# Side-chain substitutions in a nanobody against a MIP18 family-like protein

The site posed a mixed chemical problem: a binder had to cover nonpolar side chains on both a loop and a helix while accommodating the charged and polar groups around them. The target was a MIP18 family-like domain-containing protein from the Bacteroidota/Chlorobiota group, and the binder was a 116-residue nanobody.

Target sequence: MDDSQPSSAERAQDSSTSQPAEVQVGSRTITVETELEVRLWEALKQCYDPEIPVNIVDLGLVYNLNLDEVIPGEANVFVTMTLTAPGCGMGPMIAADVRRRVQQVRGVQNVKVDLVFEPSWNPAMMSEAAKLMLNFG

Starting nanobody: EVQLVESGGGLVQPGRSLTLSCAASGFTISGSLVGWYRQAPGKQRELVAAIFAAVAFYADSVKGRFTISRDNAKNSIYLQMNSLRPEDTALYYCAALDSPKDKVYWGQGTQVTVSS

Structure prediction before any mutation:
Amino acid sequence: MDDSQPSSAERAQDSSTSQPAEVQVGSRTITVETELEVRLWEALKQCYDPEIPVNIVDLGLVYNLNLDEVIPGEANVFVTMTLTAPGCGMGPMIAADVRRRVQQVRGVQNVKVDLVFEPSWNPAMMSEAAKLMLNFG
Amino acid sequence: EVQLVESGGGLVQPGRSLTLSCAASGFTISGSLVGWYRQAPGKQRELVAAIFAAVAFYADSVKGRFTISRDNAKNSIYLQMNSLRPEDTALYYCAALDSPKDKVYWGQGTQVTVSS
């Protein structure tokens, strides 16, 4: 750990990157500044909608991912997301899966997931590859 | 290098069954949308079936006859085709979505021919 080789990456090295990354979020490309944000988006891509076999990020269901950093590399996380069909009874289960998955990411302290229904989801919010595979484009 | 390799195609009589397999390398399918497409001569390529996690989608023309499945340990997907019809004759392709890169990988295809 105290060697000239890179030390533990989960503390100082996570917060010291100066190279932003691009992440595809549905039809949008966003820039993220930290490795924690990259790991959070990757975790969200493991959650799916029960009616369309696409992860919630490629489907365009995640409207916002906000971090309130407590210290470098540790944050409270706020996820704002929707569903493909309002009134689907699976909403609480999907939100619980998102909360659980995000909570397991190293550096996450508290998680809040808000389900919203404005703006309404539509297929144009999907990533281009997801639209291609499901015959929407 | 990502590769998808289909197998299991062949000539079968109407009403019979066939199982297609697709083995992936250079890419882990367990967290990805994967599916089967087909293209008959003179027609556009069409989605046959797709699966992500426990959720599957089927084209109307194959519902009740075809079943998609996935074996994450073998990094493979399958298409069980029952009650085959001459209209199912096509080149069948495996495809996988690389979500981080917003890219679709395609296999080379395996021919299925249904004729008496």

All structures and outcomes were computed, and none was confirmed by experiment. Numbering ran sequentially along each chain and did not follow an antibody scheme. Each step modified the current lead, initially the starting nanobody, and only improvements were carried forward.

## 1. S99R

The call for S99R, in CDR3, was that predicted binding fell sharply. The serine had hydrogen-bonded to target K45 and D58, whereas the arginine variant could not be placed reliably. A long cationic side chain probably fitted poorly beside the target lysine.

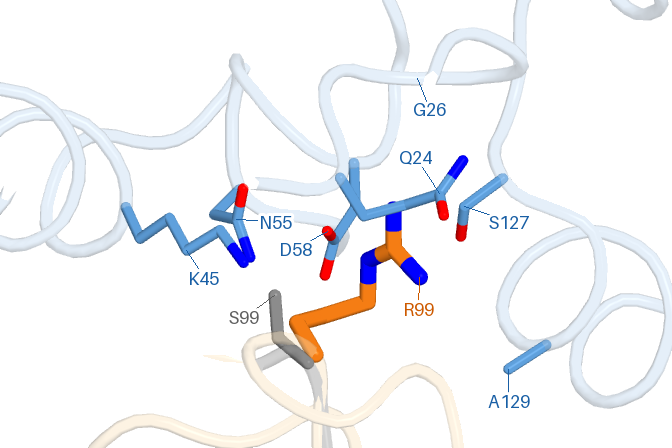
S99R overlaid on the earlier pose near target K45 and D58, with the old side chain gray, the new one orange and target residues blue. These views use one predicted model apiece and draw its polar contacts as dashes; some don't hold up in repeat predictions, and the text doesn't count them.

## 2. L33Y

The binder with L33Y, in CDR1, was predicted to be weaker than the current lead. Leucine had rested against target P53 and M133, bridging loop and helix. With tyrosine the binding geometry became uncertain, suggesting too little room for a rigid phenol ring.

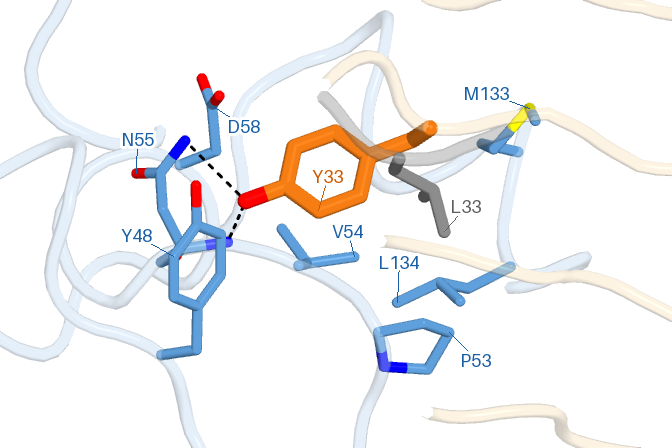
L33Y with target P53, V54, M133 and L134.

## 3. P100D

Model output for P100D, in CDR3, indicated improved binding, and this variant became the current lead. Proline had only grazed target K45, while aspartate formed a salt bridge with it. Here the charge pair apparently outweighed losing the hydrogen bond from binder S99 to that lysine and the packing of binder D102 against target A129.

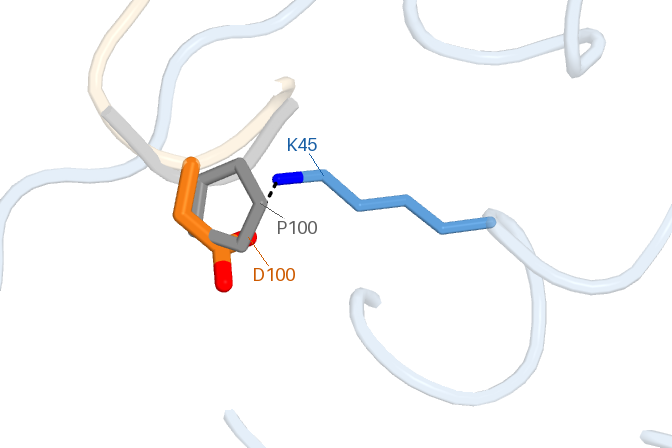
P100D with target K45.

## 4. V55G

For V55G, in CDR2, predicted binding went down. Valine had made only light contact with target P50 and P53, but glycine kept no consistent contact, and binder F52 lost its packing against target N55. The valine may have helped shape CDR2, which a flexible glycine would do less well.

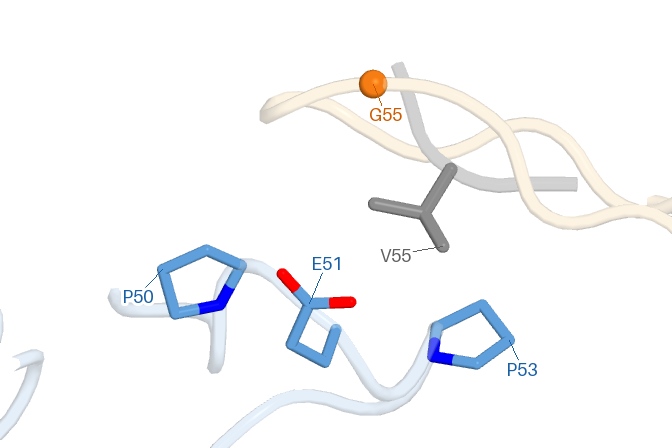
V55G with target P50, E51 and P53.

## 5. D102H

The binder with D102H, in CDR3, was predicted to be far weaker than the current lead. Aspartate had lain against target Q24 and E128 and hydrogen-bonded to target S127 and the backbone of E128 and A129. Histidine yielded no dependable complex, plausibly because its ring could not replace a carboxylate at the exposed amides where a helix begins.

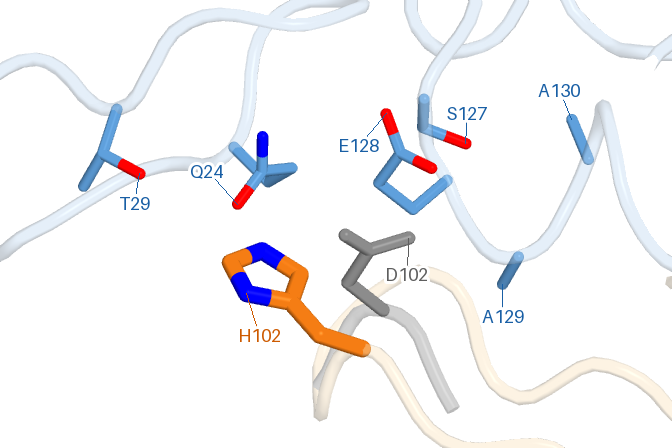
D102H overlaid on the earlier pose near target Q24, S127, E128 and A129.

## 6. F57W

Model output for F57W, in CDR2, indicated essentially unaltered binding, so phenylalanine stayed. Both rings lay against target P53, and the larger indole gained no additional partner.

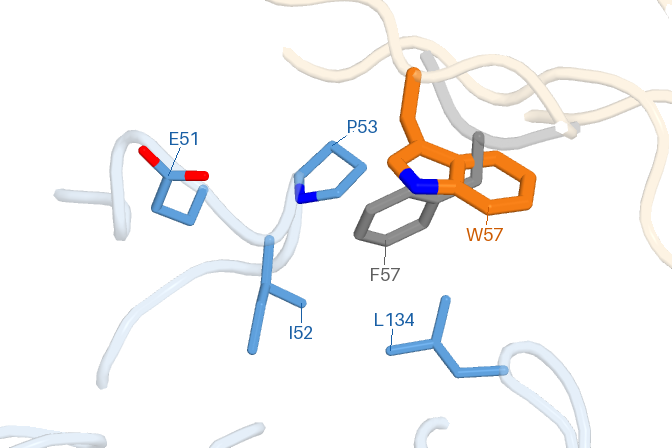
F57W with target I52 and P53.

## 7. F57W, A95R and D100Y

The call for F57W combined with the CDR3 substitutions A95R and D100Y was a steep drop in predicted binding. Previously, binder F57 had contacted target P53, binder A95 had brushed target M133, and binder D100 had paired with target K45. The variant had no reliable placement. Since F57W alone was tolerated, suspicion fell on the other two, perhaps on arginine's charge beside a nonpolar methionine, but neither was isolated.

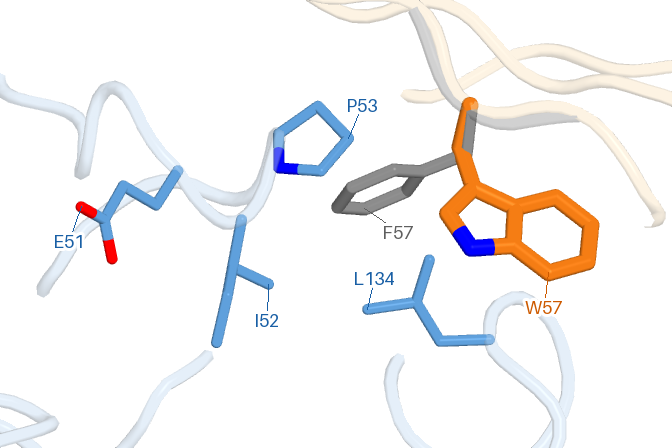
F57W from the combined variant, overlaid on the earlier pose near target I52 and P53.

## 8. F57M

The binder with F57M was predicted to be stronger and became the current lead. Methionine preserved the contact with target P53, and binder S99 regained its hydrogen bond to target K45. A flexible side chain may have let the interface settle better than either aromatic ring did.

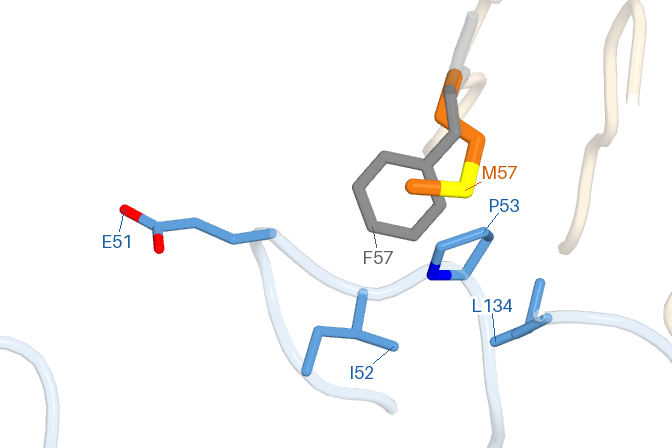
F57M with target E51, I52 and P53.

## 9. D100P

Model output for the reversion D100P indicated little change in binding, and aspartate was retained. The salt bridge to target K45 gave way to a glancing contact, while binder V55 gained packing against target I52. The advantage of aspartate in step 3 therefore seemed to depend on context, fading once binder M57 was present.

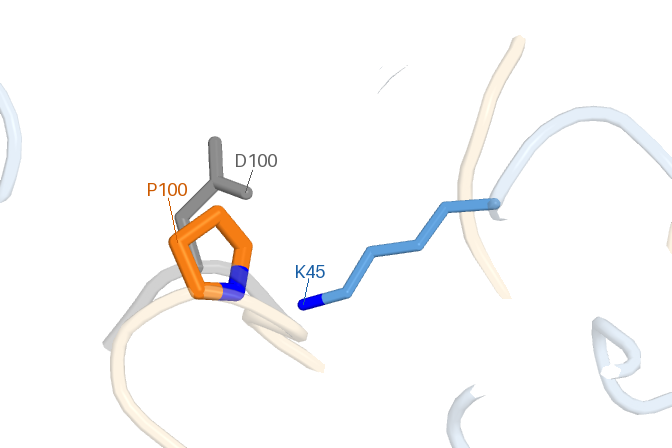
D100P near target K45, with the old binder overlaid on the new pose.

## 10. D100S

For D100S, predicted binding was roughly flat, leaving the current lead in place. Serine scarcely reached target K45, but binder D102 recovered its packing against target A129. The salt bridge again appeared dispensable.

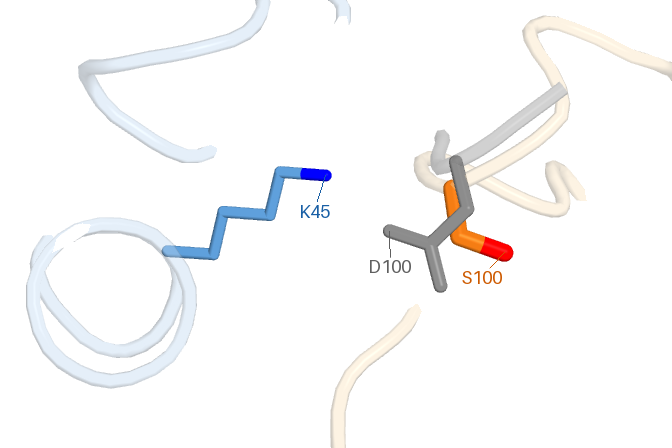
D100S with target K45.

## 11. V34L, D100I and D102Y

The binder with V34L, D100I and D102Y was predicted to be far weaker than the current lead. In CDR1, leucine skimmed target M133 as valine had. Isoleucine gave up the salt bridge to target K45. Tyrosine hydrogen-bonded to target D58 and the Q24 backbone, but abandoned the bonds to target S127, E128 and A129. Binder S99 now bonded to target K45 through backbone, and binder V104 left target L132. Loss of the bonds at the helix start was a likely cause, consistent with step 5, although the substitutions were not separated.

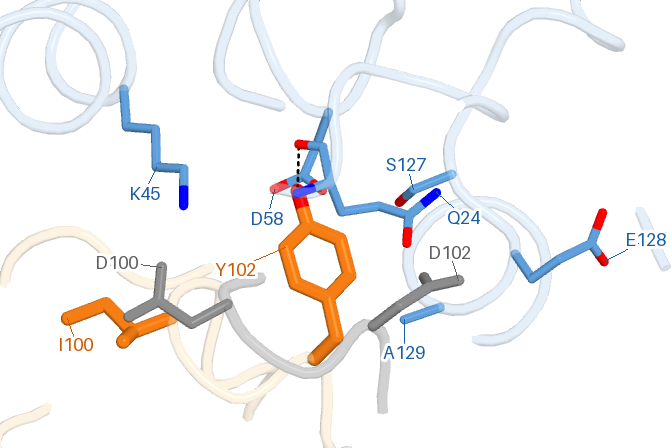
D102Y and D100I with target Q24, K45, D58, S127, E128 and A129.

## 12. S99R

Model output for S99R, now alongside binder M57 and D100, indicated severely impaired binding. Serine had hydrogen-bonded to target K45, and arginine again left the complex unresolved. An acidic neighbour evidently did not rescue the large cation.

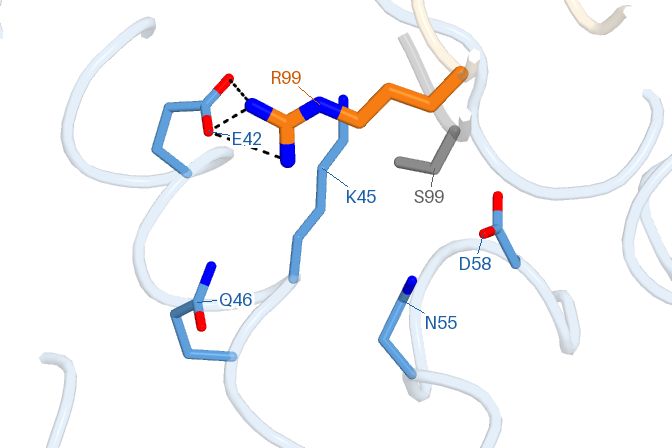
S99R with target E42, K45, Q46 and D58.

## 13. A53I

The call for A53I, in CDR2, was that predicted binding stayed about level, so alanine remained. Both side chains lay against target Y48, and binder S99 added packing against target K45. The branched bulk was accommodated but reached no new target residue.

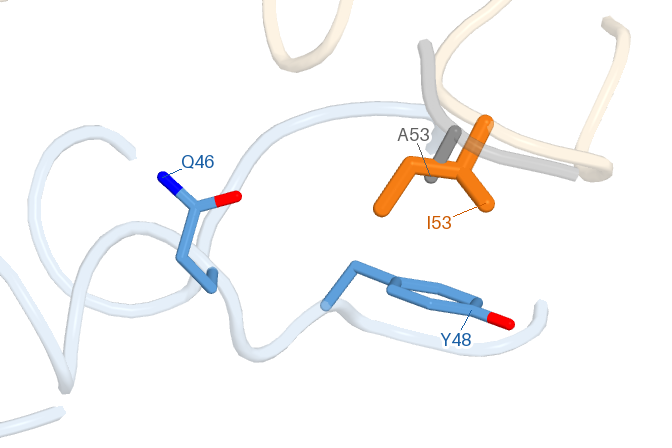
A53I with target Q46 and Y48.

## 14. L33A, A53M and D100P

The binder with L33A, A53M and D100P was predicted to be far stronger, and all three were carried forward. Binder A33 kept target M133 and exchanged target P53 and L134 for V54. Binder M53 kept target Y48 and extended to Q46, while proline gave up the salt bridge to target K45. Elsewhere, binder M57 gained target I52 and binder V104 lost target M133.

Because D100P alone had been neutral, the gain probably involved one or both of the others. Alanine may have allowed a closer fit, and methionine offered reach that isoleucine lacked, but neither was tested alone.

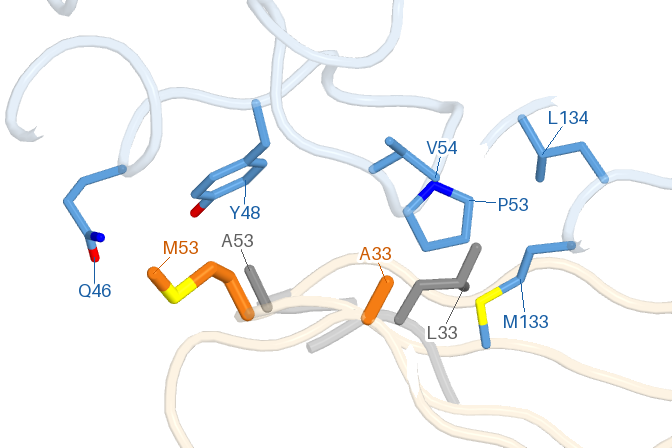
L33A and A53M with target Q46, Y48, V54 and M133.

## 15. G35R, F52V and D102G

Model output for G35R, F52V and D102G, one in each CDR, indicated greatly impaired binding. Binder G35 had lain just within reach of target M133, binder F52 had covered target Y48, P53, V54 and N55, and binder D102 had bonded to the helix start. No trustworthy arrangement emerged for the variant. Crowding by arginine, lost aromatic surface and the missing carboxylate could each have contributed.

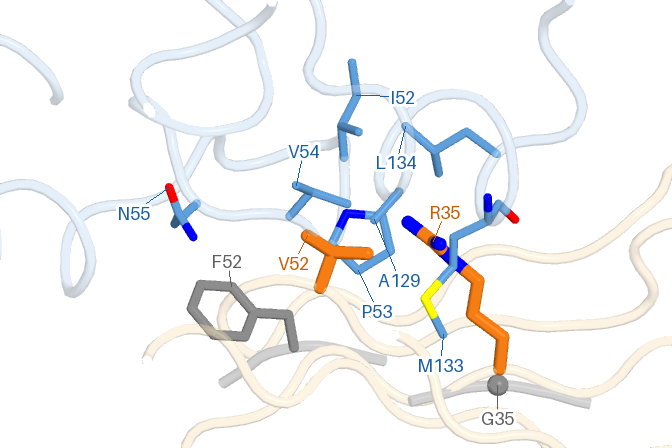
F52V and G35R overlaid on the earlier pose near target P53, V54, N55 and M133.

## Final design and site preferences

The best design came from step 14. It differed from the start by L33A, A53M and F57M, with far better predicted binding and a confidently modelled interface.

Final nanobody: EVQLVESGGGLVQPGRSLTLSCAASGFTISGSAVGWYRQAPGKQRELVAAIFMAVAMYADSVKGRFTISRDNAKNSIYLQMNSLRPEDTALYYCAALDSPKDKVYWGQGTQVTVSS

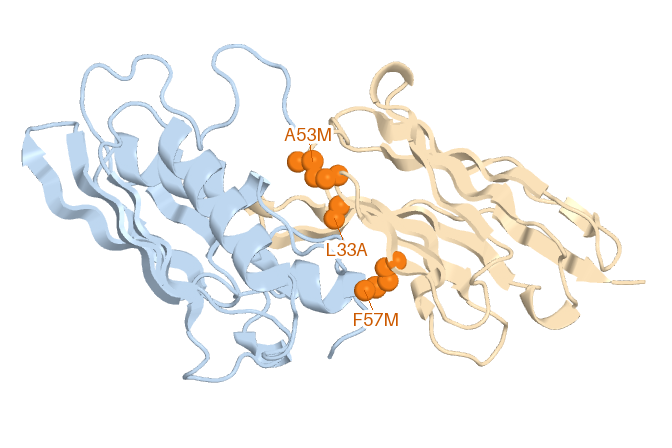
The final complex, with the target pale blue, the binder pale orange and the side chains of L33A, A53M and F57M as orange spheres.

Along the target stretch from Q46 to N55, the predictions favored a nonpolar CDR2: aromatic F52, compact V55 and flexible methionines at 53 and 57, accompanied by a small residue at CDR1 position 33. Binder L97, V104 and framework W106 covered the target helix from A129 to M133, and framework Y37 both contacted target M133 and hydrogen-bonded to its backbone.

At the polar contacts, they favored short side chains: binder D102 at the helix start and binder S99 beside target K45 and D58. Binder position 100 accepted aspartate, serine or proline once M57 was present. The predictions disfavored arginine at 99, tyrosine at 33, glycine at 55 and every variant that replaced D102. Arginines at 35 and 95, near target M133, remained suspect but were tested only in combination.